# Editing an antibody Fv against an IS200/IS605 family transposase

The target was a bacterial IS200/IS605 family transposase.

Target sequence: MPHRSFSKIYLHITWHTKENRPLIDQKSLKSLQQLVRIRCEIEREVQFITFGGYQNYVHLAVKIPPTLNISKWIGEIKGYTSHELTTRTQTKQFSWQEGYGVVSFSSRDFNMIVNYVENQEEHHQSNNLFDNLEKITE

Starting Fv, numbered sequentially along each chain: VH: EVQLVESGGGLVQPGGSLRLSCAASGFEFKIYYMHWVRQAPGKGLEWVGWIRIYNGKTDYADSVKGRFTISADTSKNTAYLQMNSLRAEDTAVYYCARLRGADSYWGQGTLVTVSS VL: DIQMTQSPSSLSASVGDRVTITCRASQDILGFLAWYQQKPGKAPKLLIYSADILDSGVPSRFSGSGSGTDFTLTISSLQPEDFATYYCQQYFSTRLTFGQGTKVEIK

All structures and binding outcomes here were computed, and none was measured.

## Trial 1

The heavy Ile31Leu/Asp103Asn and light Asp55Glu/Phe92Leu variant was predicted to lose much affinity against its parent, the starting design. The edited positions kept their main contacts, and heavy Leu31 added target Ile49 and Lys63. Two salt bridges disappeared elsewhere, from heavy Arg100 to target Glu41 and from light Asp28 to target Arg88. These losses may have outweighed the gains, which included a salt bridge from heavy Glu28 to target Lys63.

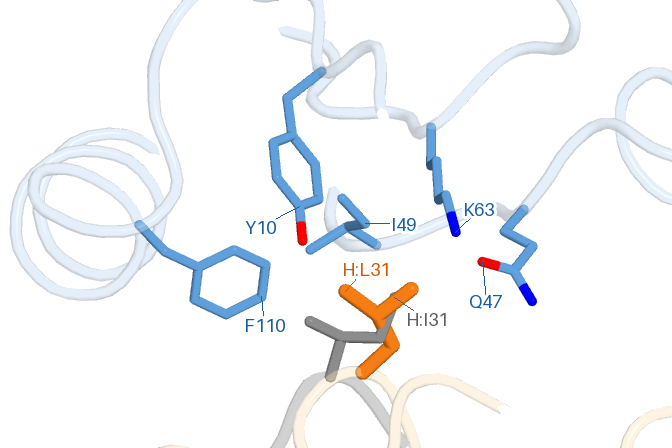
Heavy Ile31Leu near target Tyr10, Ile49, Lys63 and Phe110, with the old side chain gray, the new one orange and target residues blue. In every panel, a dashed line is a polar contact in that particular model; some don't hold up in repeat predictions, and the text doesn't count them.

## Trial 2

With heavy Tyr32Gly/light Phe32Arg, predicted binding was greatly diminished. Glycine gave up the CDR-H1 packing against target Gln47. In CDR-L1, arginine formed a salt bridge with target Glu41 but brought positive charge close to target Arg37, where phenylalanine had packed without repulsion. Either edit could have been costly.

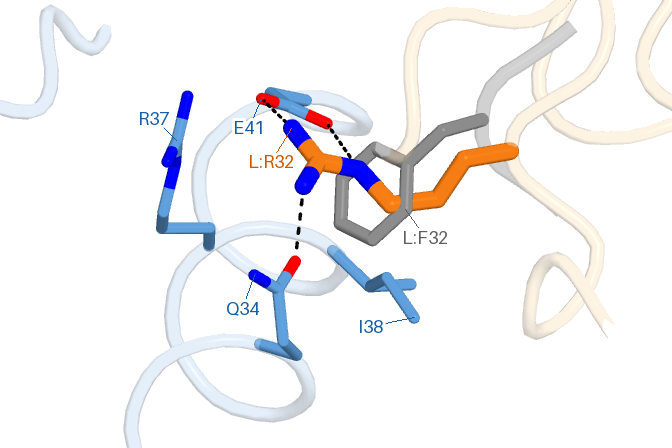
Light Phe32Arg with target Gln34, Arg37, Ile38 and Glu41.

## Trial 3

In the heavy Ala102Glu/light Asp55Glu variant, predicted recognition was far poorer than in the parent. Heavy Ala102 had packed against target Arg44, and light Asp55 had paired with its charge. No reliable complex emerged, so crowding or repulsion near the neighbouring target glutamates remained conjecture.

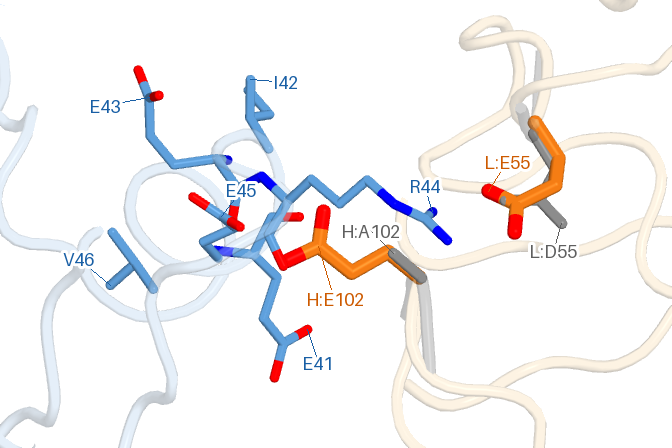
Heavy Ala102Glu/light Asp55Glu laid onto the parent's pose beside target Glu41 through Val46.

## Trial 4

Carrying heavy Arg100Trp, the binder was severely impaired in predicted binding and could not be placed with confidence. This CDR-H3 arginine had formed a salt bridge with target Glu41, despite lying near target Arg37. Tryptophan cannot supply that charge, on which this parent may have depended.

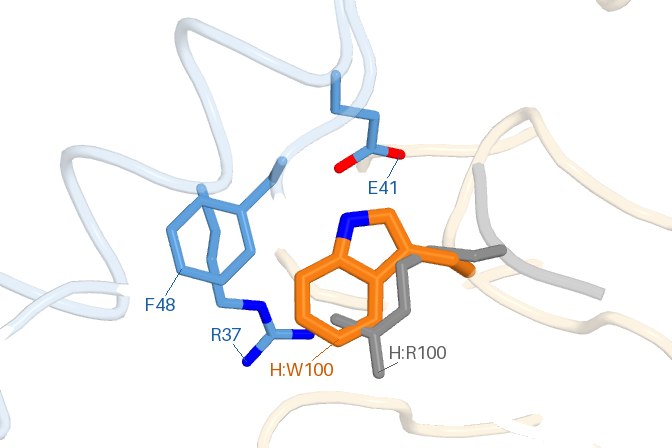
Heavy Arg100Trp with target Arg37, Glu41 and Phe48.

## Trial 5

The light Tyr91Lys variant gained predicted affinity and became the parent. This CDR-L3 position kept its backbone hydrogen bond to target Arg37, and neighbouring light Phe92 added one to target Gln34. Heavy Arg100, however, lost its salt bridge with target Glu41. The contacts did not clearly explain the gain.

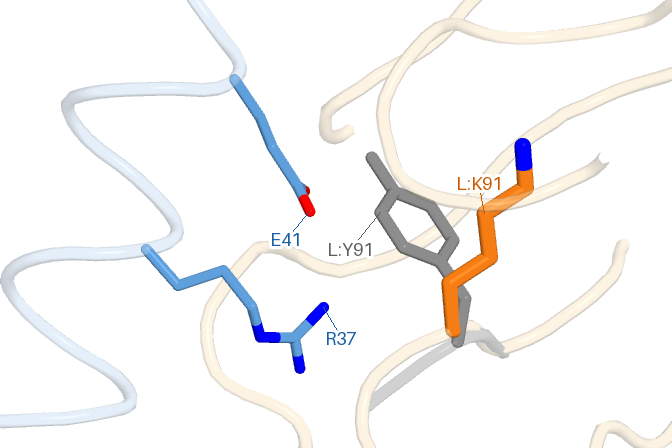
Light Tyr91Lys with target Arg37 and Glu41.

## Trial 6

With heavy Tyr54Arg and light Leu30Asn/Phe32Leu/Tyr49Gly, modelled binding fell sharply. Heavy Arg54 formed a salt bridge with target Glu118 while heavy Arg52 lost its own, suggesting an exchange with little benefit. Light Asn30 and Leu32 no longer packed against target Gln34, and light Gly49 left target Arg44. The loss could not be assigned to one edit.

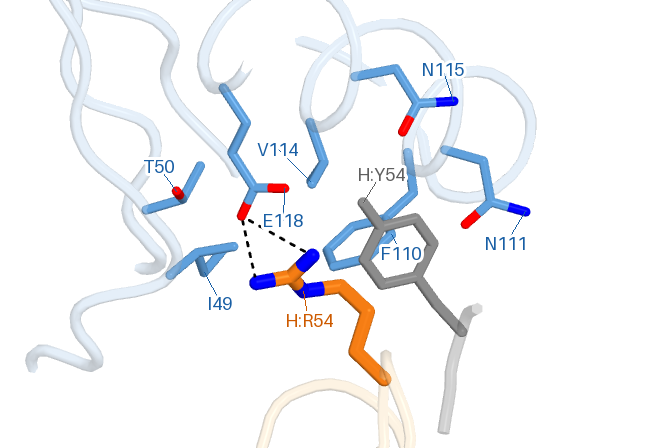
Heavy Tyr54Arg with target Phe110, Asn111, Val114 and Glu118.

## Trial 7

In the heavy Ile31Lys/Arg100Tyr/Gly101Val and light Ser50Arg variant, predicted recognition was much poorer, with no dependable pose. Lysine put a charge where heavy Ile31 had packed against target Tyr10 and Phe110. Heavy Gly101 and light Ser50 had only grazed target Glu41, and larger side chains may not have fitted there.

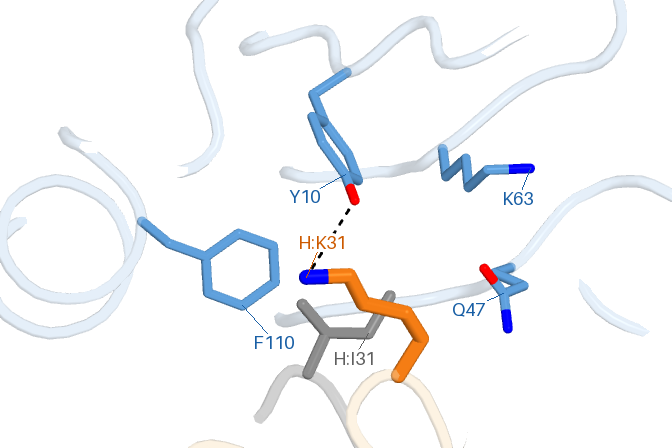
Heavy Ile31Lys with target Tyr10, Gln47, Lys63 and Phe110.

## Trial 8

Carrying heavy Tyr54Asp/light Ser50Arg, the binder was predicted to bind far worse, and its placement was uncertain. Aspartate replaced a CDR-H2 ring that had rested on target Phe110, Asn111 and Val114, a largely nonpolar patch likely to suit a charge poorly. Light Arg50, shared with trial 7, was also suspect.

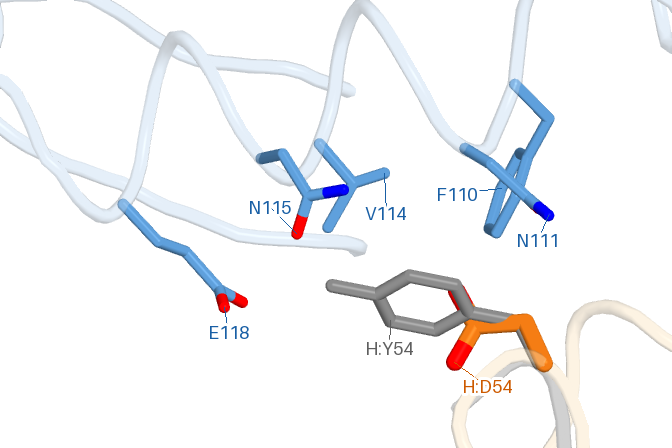
Heavy Tyr54Asp laid onto the parent's pose near target Phe110, Asn111, Val114 and Glu118.

## Trial 9

The heavy Glu28Ala/Arg98Phe variant was predicted to lose much affinity and yielded no trustworthy complex. Alanine could not make the side-chain hydrogen bonds of heavy Glu28 to target Tyr10 and Ser107. Heavy Arg98 had scarcely reached target Gln47, though it may have supported the shape of CDR-H3.

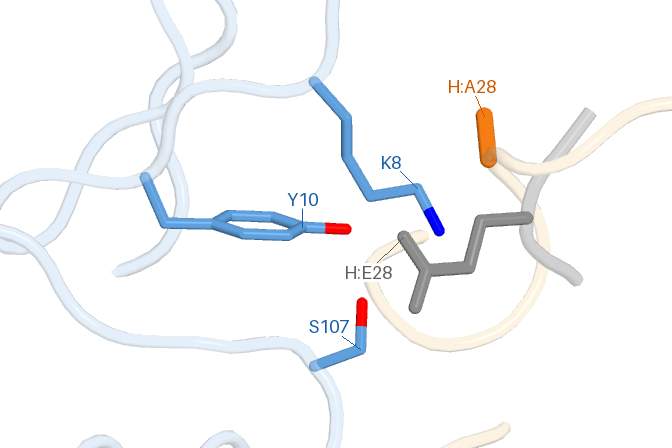
Heavy Glu28Ala laid onto the parent's pose near target Lys8, Tyr10 and Ser107.

## Trial 10

With heavy Asp103Asn/light Asp55Gln, predicted binding was roughly preserved, and the parent was retained. Neither residue at heavy 103 held a steady contact. Light Gln55 lost the salt bridge to target Arg44, while heavy Gly101 gained a backbone hydrogen bond to target Glu41. The bridge therefore seemed dispensable or compensated.

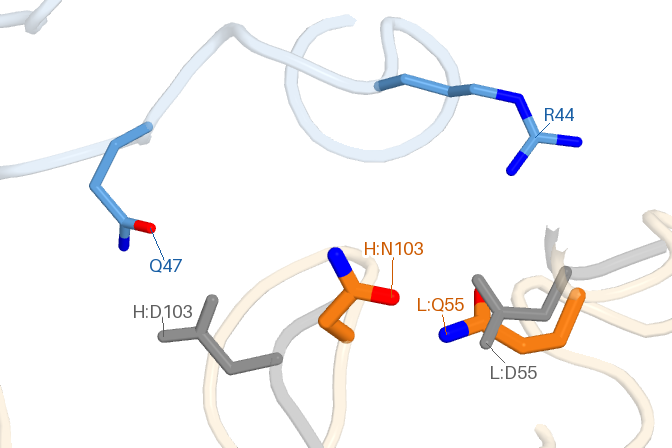
Light Asp55Gln/heavy Asp103Asn with target Arg44 and Gln47.

## Trial 11

In the light Ile53Leu/Phe92Gly variant, predicted recognition fell far below the parent's. Light Leu53 still packed against target Ile42, but light Gly92 lost both the packing on target Gln34 and the backbone hydrogen bonds to target Gln34 and Arg37. Glycine was the likelier cause, perhaps because its flexibility loosened the loop.

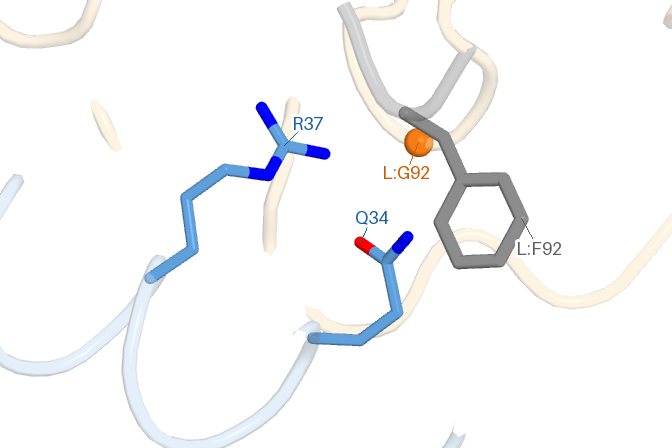
Light Phe92Gly with target Gln34 and Arg37.

## Trial 12

Carrying light Ile53Tyr, the binder was essentially unchanged in predicted binding, so the parent stayed. Tyrosine packed against target Ile42 as isoleucine had, suggesting that this CDR-L2 position had room for a ring but gained little from it alone.

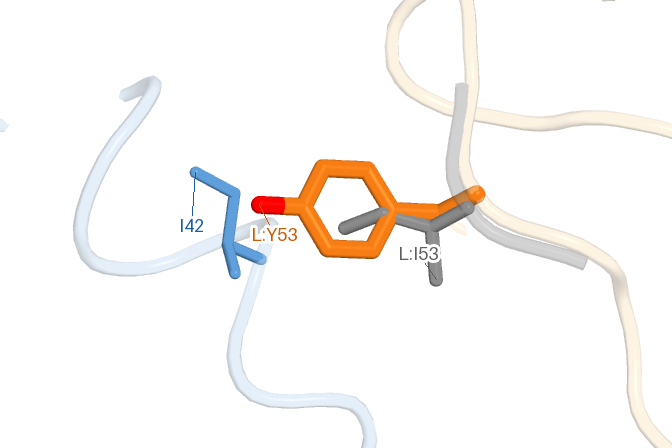
Light Ile53Tyr with target Ile42.

## Trial 13

The heavy Ile31Gln/Tyr54Thr and light Asp28Tyr/Tyr49Phe variant suffered a large predicted loss of affinity, with no credible pose. Both heavy edits reduced the nonpolar surface available to target Phe110. Light Tyr28 removed the charge that had paired with target Arg88, while light Phe49 kept a ring where tyrosine had met target Arg44. Their effects could not be separated.

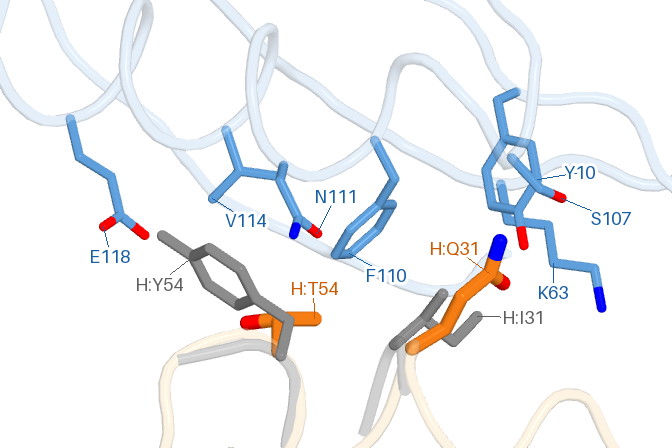
Heavy Tyr54Thr/Ile31Gln laid onto the parent's pose near target Tyr10, Phe110, Asn111 and Val114.

## Trial 14

With heavy Asp103Gln/light Ile53Tyr, predicted binding was enhanced, and this became the parent. Heavy Gln103 packed against target Arg44 and hydrogen-bonded to its backbone, where aspartate had held no steady contact. Light Tyr53 stayed on target Ile42, and light Ser50 gained a hydrogen bond to the backbone of target Glu41. Since the light edit alone had been neutral, glutamine probably drove the gain, reaching farther than aspartate or asparagine.

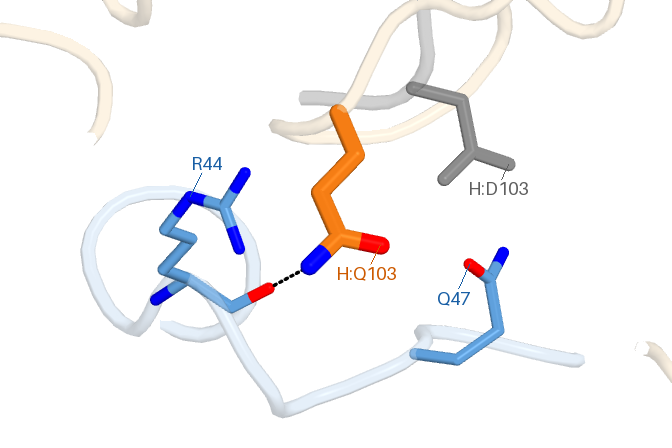
Heavy Asp103Gln with target Arg44 and Gln47.

## Trial 15

In the heavy Tyr54His/Arg100Trp/Tyr105Phe and light Ser50Thr variant, predicted recognition improved over the parent, and all four edits were carried forward. Heavy His54 kept the packing on target Phe110 and Val114 and hydrogen-bonded to target Asn111. Light Thr50 added packing on target Ile38, Glu41 and Ile42, while heavy Phe105 made no steady contact.

Heavy Trp100 packed against target Arg37 without arginine's repulsion and made a backbone hydrogen bond to target Gln47. Unlike in trial 4, the arginine it replaced had no salt bridge to lose. That may explain the contrast, although no edit here was isolated.

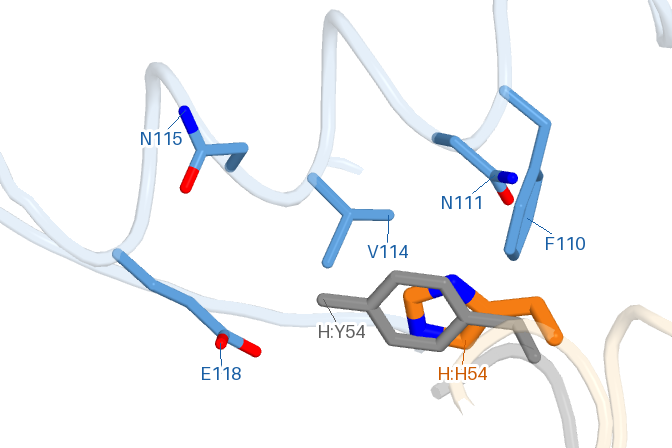
Heavy Tyr54His with target Phe110, Asn111, Val114 and Glu118.

## Trial 16

Carrying heavy Lys30Ser/Trp100Pro, the binder was impaired in predicted binding. Serine lost the contacts of heavy Lys30 with target Ser107 and Phe110, and proline lost those of heavy Trp100 with target Arg37 and Gln47. Heavy Gln103 also lost its hydrogen bond to target Arg44, possibly because proline reshaped CDR-H3.

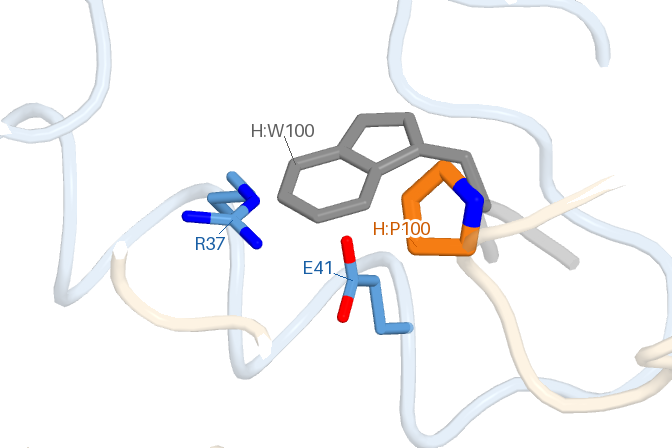
Heavy Trp100Pro with target Arg37 and Glu41.

## Trial 17

The heavy Ile31Tyr/Trp100Phe variant lost predicted affinity. Heavy Tyr31 gained hydrogen bonds to target Gln47 and Ser107 but left target Tyr10, and heavy Glu28 and Lys30 both lost their bonds to target Ser107. Heavy Phe100 held no steady contact, suggesting that the smaller ring could not stand in for tryptophan.

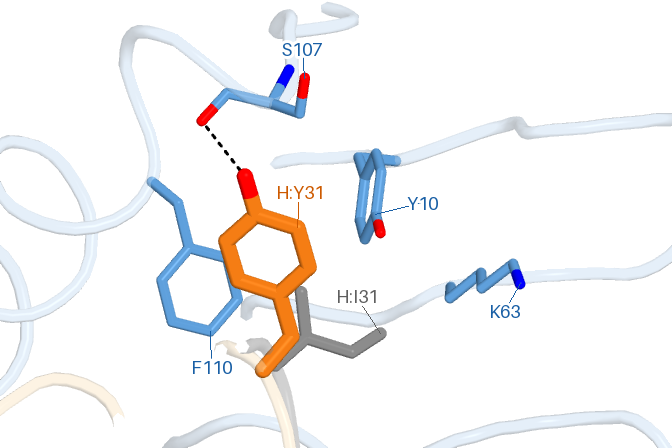
Heavy Ile31Tyr with target Tyr10, Lys63, Ser107 and Phe110.

## The final design and what this target favors

The best design came from trial 15, with a confidently modelled interface and far better predicted binding than the start. It carried heavy Tyr54His/Arg100Trp/Asp103Gln/Tyr105Phe and light Ser50Thr/Ile53Tyr/Tyr91Lys.

Final Fv: VH: EVQLVESGGGLVQPGGSLRLSCAASGFEFKIYYMHWVRQAPGKGLEWVGWIRIHNGKTDYADSVKGRFTISADTSKNTAYLQMNSLRAEDTAVYYCARLWGAQSFWGQGTLVTVSS VL: DIQMTQSPSSLSASVGDRVTITCRASQDILGFLAWYQQKPGKAPKLLIYTADYLDSGVPSRFSGSGSGTDFTLTISSLQPEDFATYYCQQKFSTRLTFGQGTKVEIK

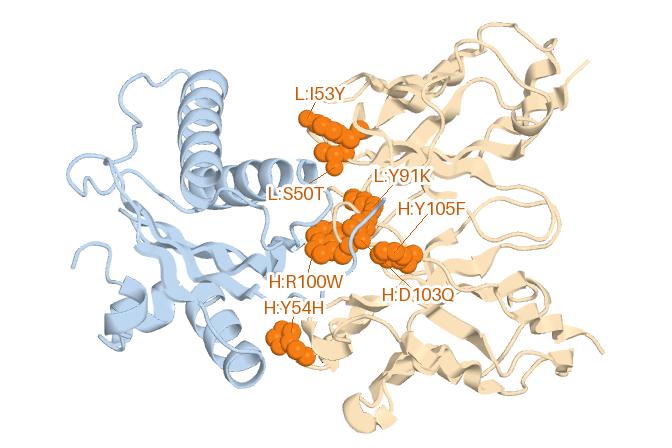
The final complex, with the target pale blue, the binder pale orange and side chains that differ from the start as orange spheres.

Around target Tyr10, Ser107 and Phe110, the predictions favored hydrogen bonding from heavy Glu28 and Lys30, nonpolar packing from heavy Ile31, and a ring at heavy 54 that also reached target Val114. Nearby, heavy Tyr32 packed against target Gln47.

Along the target helix from Gln34 to Ile42, they favored aromatic packing from light Phe32 and Phe92, lysine at light 91, a small hydroxyl side chain at light 50, and isoleucine or tyrosine at light 53. Heavy Trp100 suited target Arg37 only in the later design, and heavy Gln103 supplied a long, neutral partner for target Arg44. Salt bridges from heavy Arg52 to target Glu118 and light Asp28 to target Arg88 persisted, whereas the one from light Asp55 seemed less essential.

The predictions disfavored variants that replaced contacting rings with glycine, put charges against the target Phe110 patch, or placed arginine at light 32 or 50. Most of those edits came in combinations, so these cautions remain inferences.